User: The target is the DUF1127 domain-containing protein from Cereibacter changlensis.

Target sequence: MAYANTTHAAHSGLGDRLGMLVKAVKEALAQRRVFNQTVRELNALTQRELADLGIHRSMITRIATEAAYGK

Starting antibody Fv, numbered sequentially along each chain: VH: QVQLQESGPGLVKPSETLSVTCTVSGGSSRSSSLGLGWIRQPPGKGLEWIGSIFLGRIISYNPSLKSRVTISVDTSKNQFSLKLSSVTAADTAVYYCARFTISFSDDSFRLTFGIFPHWGQGTLVTVSS VL: DIQMTQSPSTLSASVGDSVTITCRASQSISSYLAWYQQKPGKAPKLLIYKASSLQSGVPSRFSGSGSGTEFTLTISSLQPDDFATYYCQQYYSSPPTFGQGTKLEIK

Modelled complex:
Amino acid sequence: MAYANTTHAAHSGLGDRLGMLVKAVKEALAQRRVFNQTVRELNALTQRELADLGIHRSMITRIATEAAYGK
Amino acid sequence: QVQLQESGPGLVKPSETLSVTCTVSGGSSRSSSLGLGWIRQPPGKGLEWIGSIFLGRIISYNPSLKSRVTISVDTSKNQFSLKLSSVTAADTAVYYCARFTISFSDDSFRLTFGIFPHWGQGTLVTVSS
Amino acid sequence: DIQMTQSPSTLSASVGDSVTITCRASQSISSYLAWYQQKPGKAPKLLIYKASSLQSGVPSRFSGSGSGTEFTLTISSLQPDDFATYYCQQYYSSPPTFGQGTKLEIK
């Protein structure tokens, strides 16, 4: 979905824009942590453990992407 | 051999919170606790998926129950829990925990909850005054 | 949500008969359909997945077929142990949904 640009670029909005940037950076870092954690957890499983979950190793990146960024 | 054992309160009053716990045992594999879901069955009726948890932290809920349901895992106790708030008589059911397999839709490439090859014995929870 | 409709609701048959249970999806689910058997007081037991694949340990007299919106479970040469309620379940999209069940009774 294309984002509509917001209209809060006034002087009193500078702190709001910085707060939004800090929040966006924190969110991106949290999503990256979820991705990395999911990759590590799935890579640590044996072939049999992955098969019990219905997972091939070729799916691990896709699963981690969905877990971290999915919608 | 993974074993799933549900325990619950038996009886809950309307408007209160229903709480059911599934204890996972018999498996040495961490995978035995990594893909778990809750399914319920009102007496004499069909099955309804409530929600699932993957890797102990990736949760999906049935949209019809989402506002009232919380699923959690305590890995130190091998326990998988369900809380359903603001219950009514319609929430009277046998509550099952089950293992699931992960699946992707061919079309959307989104995670779906696959089949449920292994179920606990279930626990009846009655909502009544 | 994808609605699953089973027919018939109740089916009477004798030991040795062959019976067919039908499951219809409200939209195409490709082959992402499972069948479960449930006896009174027991949890459901997975019989068939991916429309036609038998779960390990399930007798070969159980077979499944179909794709898209129409699916069947066939039980040939009925045994006393087969009298139970049968459910279909789609796992094509979330939420997974079940049919309302077909009770197979001894005639």
């Amino acid at each position: 979905m294309a984002y509509a640009n917001t209209t809060h670029a006034a002087h009193s909005g500078l702190g709001d824009r910085l707060g939004m940037l800090v929040k966006a950076v924190k969110e991106a870092l949290a999503q990256r942590r979820v991705f990395n954690q999911t990759v590590r957890e799935l890579n640590a499983l044996t072939q049999r453990e992955l098969a019990d979950l219905g997972i091939h190793r070729s799916m691990i990146t896709r699963i981690a992407t969905e877990a971290a960024y999915g919608k | 051999q993974v074993q799933l054992q549900e325990s619950g309160p038996g009886l809950v009053k309307p408007s209160e919170t229903l709480s059911v716990t599934c204890t996972v045992s018999g498996g040495s594999s961490r995978s035995s606790s990594l893909g778990l879901g809750w399914i319920r069955q009102p007496p004499g009726k069909g099955l309804e998926w409530i929600g699932s948890i993957f890797l102990g932290r990736i949760i999906s809920y049935n949209p019809s129950l989402k506002s009232r349901v919380t699923i959690s895992v305590d890995t130190s106790k091998n326990q998988f829990s369900l809380k359903l708030s603001s219950v009514t008589a319609a929430d009277t059911a046998v509550y099952y925990c089950a293992r699931f397999t992960i699946s992707f839709s061919d079309d959307s490439f989104r995670l779906t909850f696959g089949i449920f090859p292994h179920w606990g014995q279930g626990t009846l929870v009655t909502v009544s005054s | 949500d994808i609605q699953m409709t089973q027919s018939p609701s109740t089916l009477s048959a004798s030991v040795g008969d062959s019976v067919t249970i039908t499951c219809r999806a409200s939209q195409s689910i490709s082959s992402y359909l499972a069948w479960y058997q449930q006896k009174p007081g027991k949890a459901p037991k997975l019989l068939i997945y991916k429309a036609s694949s038998l779960q390990s340990g399930v007798p070969s007299r159980f077979s499944g077929s179909g794709s898209g919106t129409e699916f069947t479970l066939t039980i040939s040469s009925l045994q006393p142990d087969d009298f139970a309620t049968y459910y279909c379940q789609q796992y094509y999209s979330s939420p997974p949904t079940f049919g309302q069940g077909t009770k197979l009774e001894i005639k």

Reply: All structures here, and all gains or losses in binding, are computed rather than measured.

User: Would I regret ordering heavy L34→H with I102→A?

Reply: Probably; predicted binding gets worse. Heavy H34 keeps target L53 but loses L45. Heavy A102 keeps the backbone hydrogen bond to target L53 but no longer reaches I55, and heavy T101 slips off L53. This greasy patch seems to need more nonpolar bulk.

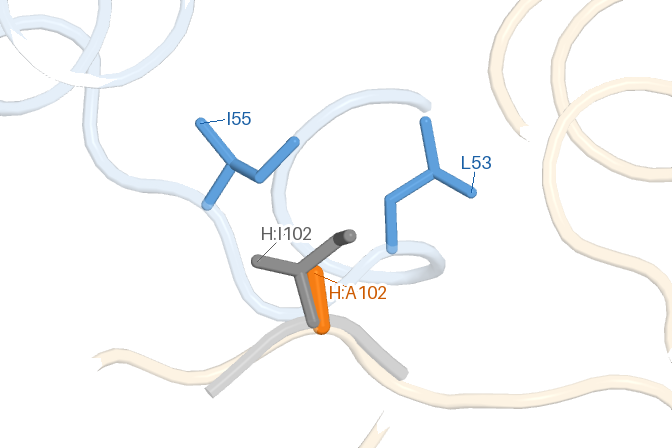
Heavy I102→A near target L53 and I55, with the old side chain gray, the new one orange and target residues blue. Dashes in these pictures mark polar contacts in a single prediction; the text goes by what most predictions agree on, which may be fewer bonds.

User: Does heavy R57→L with R99→L impair binding?

Reply: Yes, severely: the prediction finds no reliable pose. Heavy R57 lies against target Q37, hydrogen-bonds to T38 and forms a salt bridge with E41, polar links leucine cannot make. Heavy R99 only grazes target D52 and L53, but may matter too.

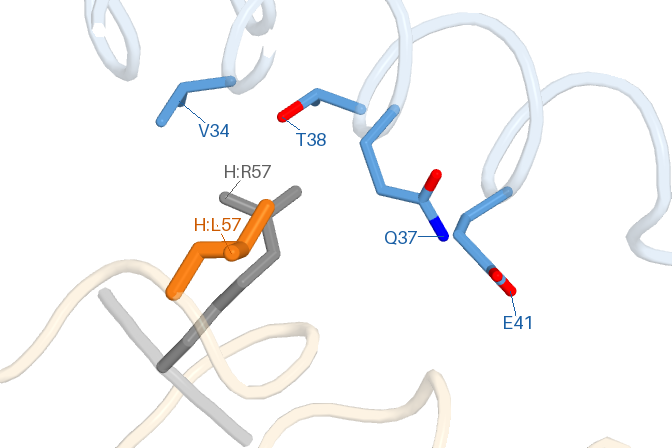
Heavy R57→L near target Q37, T38 and E41.

User: Can you tell me whether heavy R30→K with R57→N damages the interface?

Reply: Yes, predicted binding suffers. Heavy R30 hydrogen-bonds to the target A44 backbone, rests on L45 and pairs with E49, whereas lysine only brushes the area. Heavy N57 makes no lasting contact. Charge alone apparently cannot replace arginine's reach and hydrogen bonding at heavy 30.

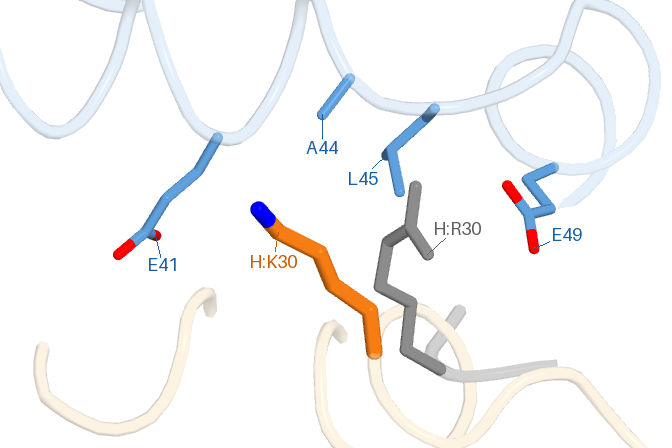
Heavy R30→K near target A44, L45 and E49.

User: How would binding shift with heavy F54→W and I102→D?

Reply: It is predicted to weaken sharply, with no dependable pose. In the parent sequence, heavy F54 sits on target I63 and heavy I102 on target I55. Tryptophan may crowd this nonpolar surface, and aspartate would be costly to bury there.

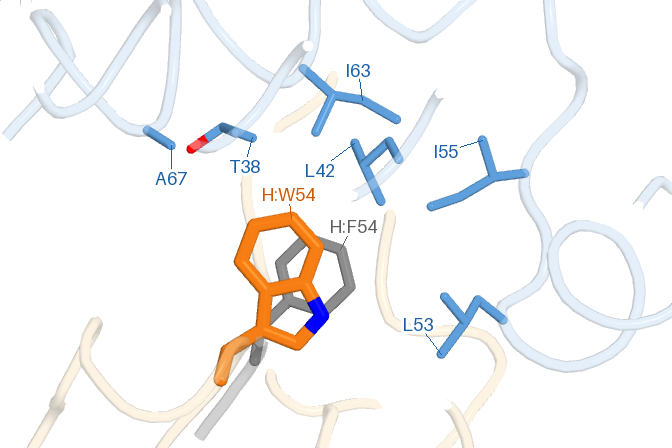
Heavy F54→W near target I55 and I63.

User: Is heavy G35→D with R99→F a candidate I'd regret?

Reply: Probably; predicted binding is far worse and the pose uncertain. Heavy G35 just skims target L53, and heavy R99 is near target D52. Adding an acid while removing a positive charge could be unfavorable beside that aspartate.

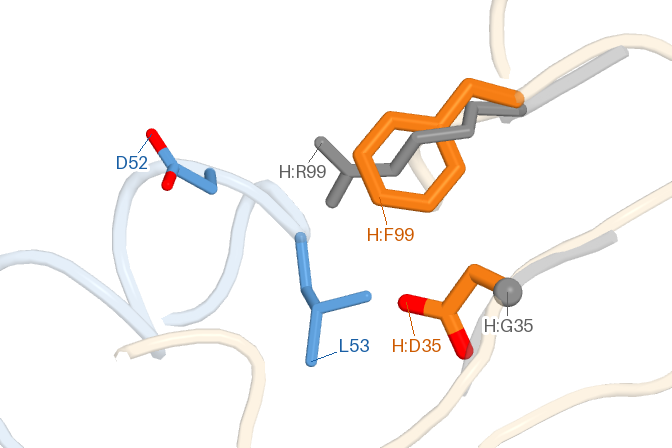
Heavy R99→F and G35→D, laid onto the parent's pose, near target D52 and L53.

User: Does heavy R30→L with F54→Y impair binding?

Reply: Yes, greatly, and the modelled pose is unreliable. Leucine cannot reproduce heavy R30's bonds to target A44 and E49, while tyrosine adds a hydroxyl to the ring resting on target I63. Either could be responsible.

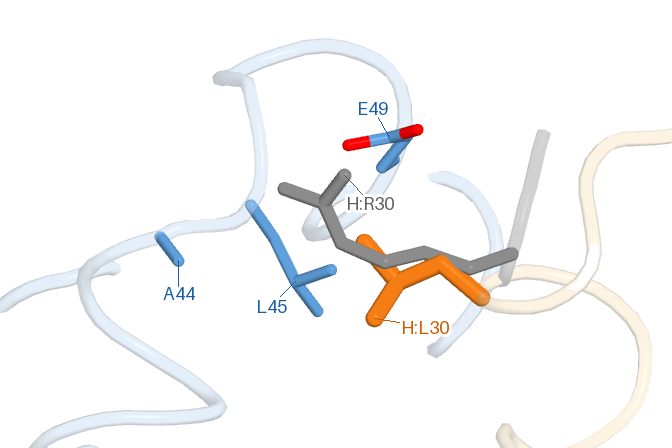
Heavy R30→L, laid onto the parent's pose, near target A44, L45 and E49.

User: Can you say whether heavy I58→Y with T101→N damages the interface?

Reply: Yes, predicted binding suffers badly, with no clear placement. Heavy T101 nestles against target L53 and G54, which may suit its methyl group better than asparagine's amide. Heavy I58 only grazes target T38 and A67.

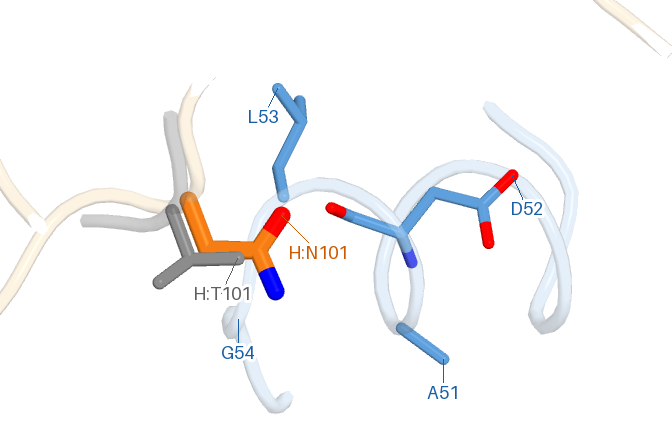
Heavy T101→N near target L53 and G54.

User: What happens to binding with heavy F54→Y and I58→T?

Reply: It is expected to fall steeply, again without a trustworthy pose. Both substitutions add hydroxyls, one by target I63 and one near T38 and A67, where nonpolar side chains may fit better.

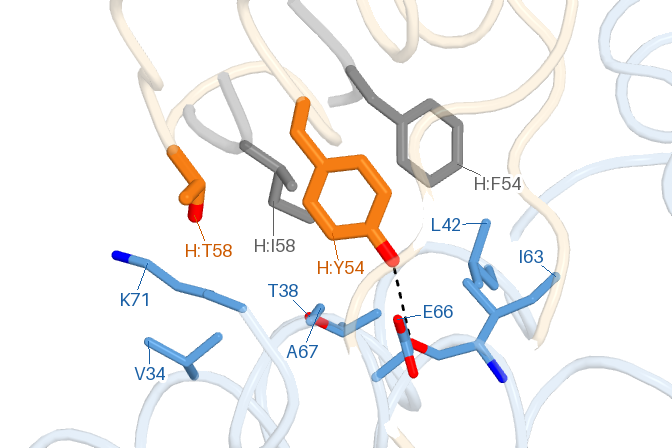
Heavy F54→Y and I58→T near target T38, I63 and A67.

User: Would I regret heavy G35→Y with I102→F?

Reply: Probably; predicted binding drops. Heavy Y35 gains packing on target L53, as does heavy L55 on target E41. Heavy F102 still touches target I55, but its backbone bond to L53 goes, and heavy R30 leaves target L45. The two rings together may displace the loops.

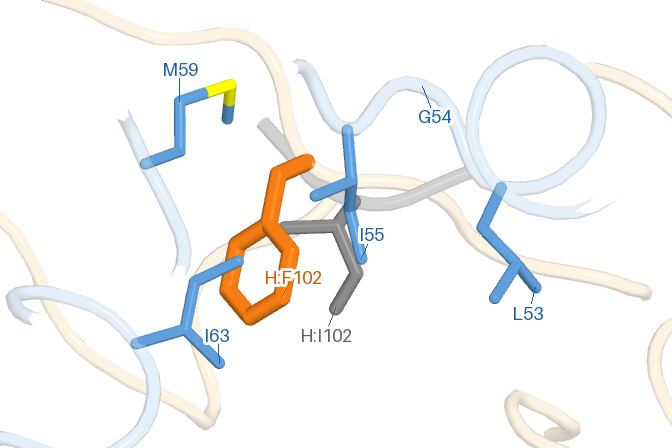
Heavy I102→F near target L53 and I55.

User: Does heavy L55→V with I58→S impair binding?

Reply: Yes, the predicted loss is large and no pose is convincing. Heavy L55 covers target T38 and L42, which the shorter valine may not reach. Serine also removes nonpolar bulk that could support the heavy CDR-H2 loop.

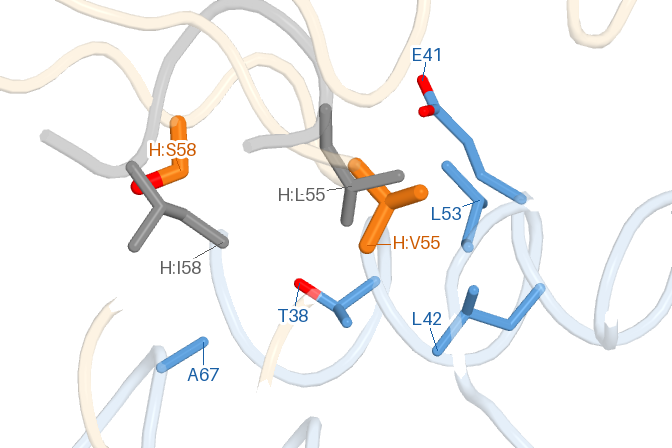
Heavy L55→V and I58→S near target T38, L42 and A67.

User: Could you tell me whether heavy S33→M with F109→G damages the interface?

Reply: No, predicted binding benefits, and this becomes the parent sequence. Heavy 33 has no lasting contact either way. Heavy F109's ring lies on target R62, while glycine only brushes R62 and E66. The contacts don't explain the gain, though glycine may let the loop settle differently.

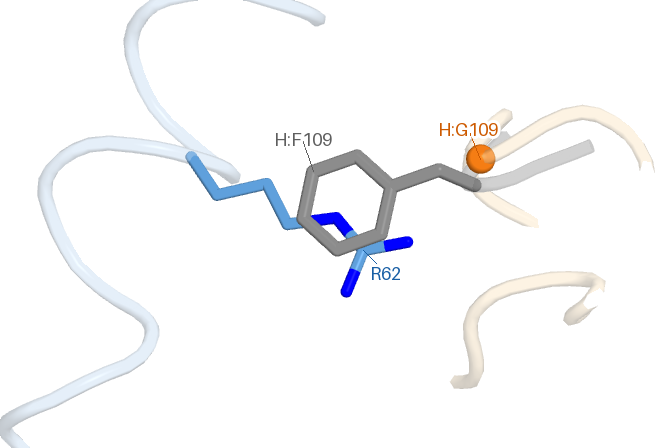
Heavy F109→G near target R62.

User: How would binding shift with heavy S29→M and F100→Y?

Reply: It is predicted to weaken. Heavy 29 stays off the target, and heavy 100 grazes target D52 and L53 with either ring. Heavy S28, S31 and R99 actually gain hydrogen bonds to target D52, so the contacts don't account for the loss.

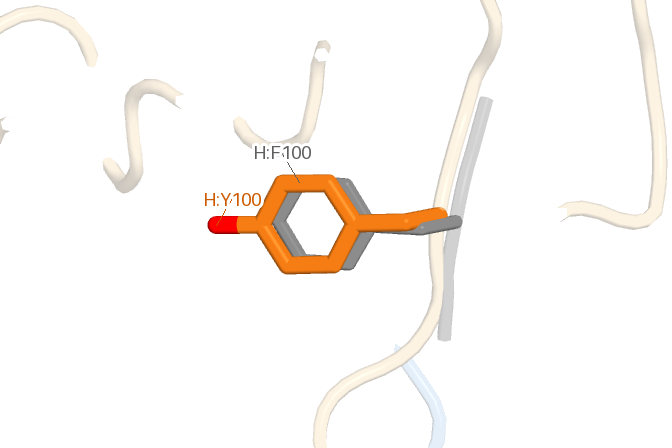
Heavy F100→Y, with no target residue close enough to draw.

User: Would I regret ordering heavy I102→F with F104→W?

Reply: Not really; predicted binding is about unchanged, so the parent sequence stays. Heavy F102 keeps the backbone bond to target L53 and extends from I55 to I63, and heavy S31 gains a bond to target D52. However, heavy W104 keeps target M59 while losing R62 and I63, and heavy T101 leaves target G54. The gains and losses may cancel.

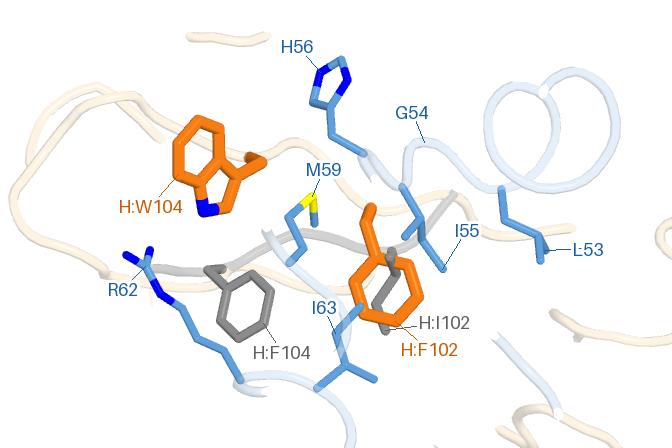
Heavy I102→F and F104→W near target I55, M59, R62 and I63.

User: Does heavy F100→Y with I102→V impair binding?

Reply: Yes, modelled binding is impaired. Heavy V102 keeps target L53 and I55 and adds I63, while heavy Y100 remains peripheral. The contacts show no cause, but both candidates with that tyrosine fare worse, making it a suspect.

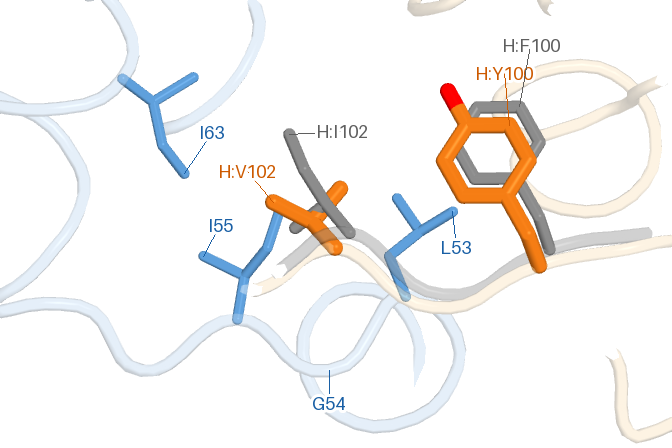
Heavy I102→V and F100→Y near target L53, I55 and I63.

User: Can you tell me whether heavy R30→Y with F54→M damages the interface?

Reply: Yes, predicted binding suffers greatly. Heavy Y30 rests on target L45 but gives up arginine's bonds to A44 and E49. Heavy F54 spans target I55 and I63 in the current parent sequence, and the more flexible methionine holds neither.

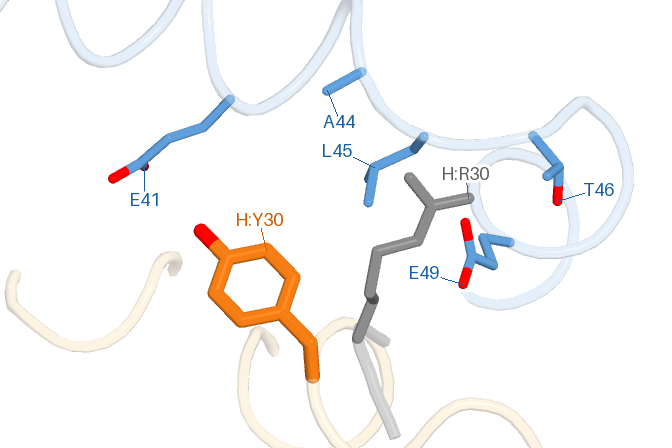
Heavy R30→Y near target A44, L45 and E49.

User: How would binding respond to heavy F54→Y with L111→H?

Reply: It is predicted to weaken sharply, leaving no credible pose. Histidine replaces a leucine lying along target E66, and tyrosine brings its hydroxyl toward target I55 and I63. Every candidate with heavy Y54 fares this badly, which implicates it, though it never appears alone.

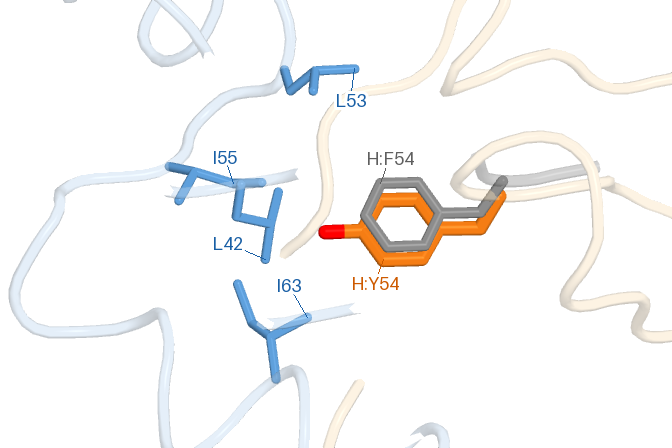
Heavy F54→Y near target I55 and I63.

User: Is heavy I102→V with D106→G something I'd regret?

Reply: No, predicted binding improves, and this becomes the parent sequence. Heavy V102 keeps the backbone bond to target L53 and touches I63 as well as I55. Heavy 106 has no lasting contact before or after, but the heavy G109 backbone now hydrogen-bonds to target R62, perhaps helped by a more flexible loop. The same valine fares worse alongside heavy Y100, so its partner matters.

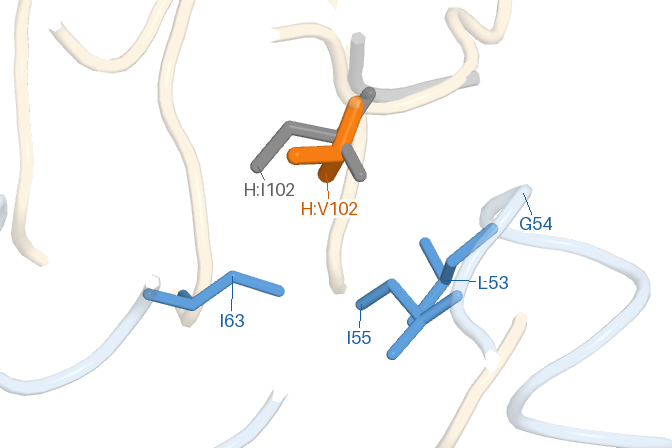
Heavy I102→V near target L53, I55 and I63.

User: Does heavy L34→I with R99→S impair binding?

Reply: Yes, predicted binding declines. Heavy I34 still meets target L45 and L53, but heavy S99 loses arginine's slight contact with target D52, and heavy F54 slips off target I55. Altered branching or the lost charge could be the cause.

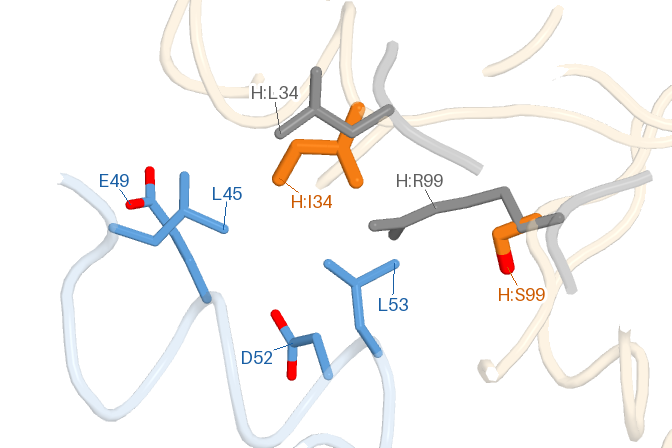
Heavy L34→I and R99→S near target L45, D52 and L53.

User: Which design comes out best?

Reply: The one carrying heavy S33→M, I102→V, D106→G and F109→G. It is predicted to bind far better than the start, with moderate confidence in its interface.

Final sequence: VH: QVQLQESGPGLVKPSETLSVTCTVSGGSSRSSMLGLGWIRQPPGKGLEWIGSIFLGRIISYNPSLKSRVTISVDTSKNQFSLKLSSVTAADTAVYYCARFTVSFSGDSGRLTFGIFPHWGQGTLVTVSS VL: DIQMTQSPSTLSASVGDSVTITCRASQSISSYLAWYQQKPGKAPKLLIYKASSLQSGVPSRFSGSGSGTEFTLTISSLQPDDFATYYCQQYYSSPPTFGQGTKLEIK

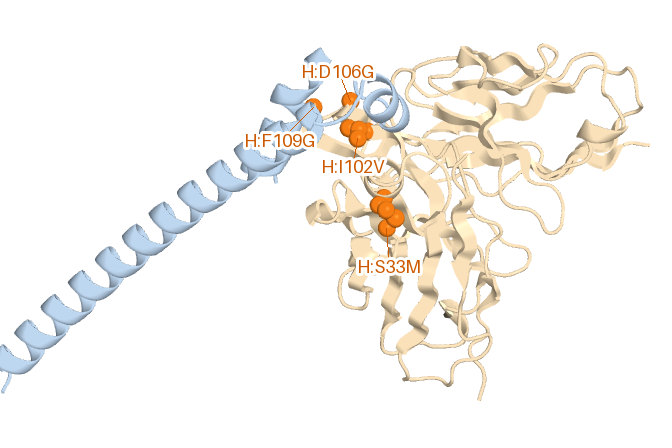
The final complex, with the target pale blue, the binder pale orange and side chains that differ from the start as orange spheres.

User: What does this target want from a binder?

Reply: The predictions favor a nonpolar heavy-chain center flanked by arginines, though paired substitutions make each position's role an inference. Heavy R30 pairs with target E49, and heavy R57 with target E41. Between them, heavy L34 covers target L45 and L53, and heavy F54 covers target I55 and I63.

In CDR-H3, they favor heavy T101 against target L53 and G54, and a nonpolar residue such as valine at heavy 102 that preserves the backbone bond to target L53. Heavy F104 and L111 cover target I63 and E66, heavy R110 reaches target K71, and glycine suits heavy 106 and 109.

They argue against replacing heavy R30, F54, R57 or even the peripheral I58 and R99, against tyrosine at heavy 100, and against alanine or aspartate at heavy 102.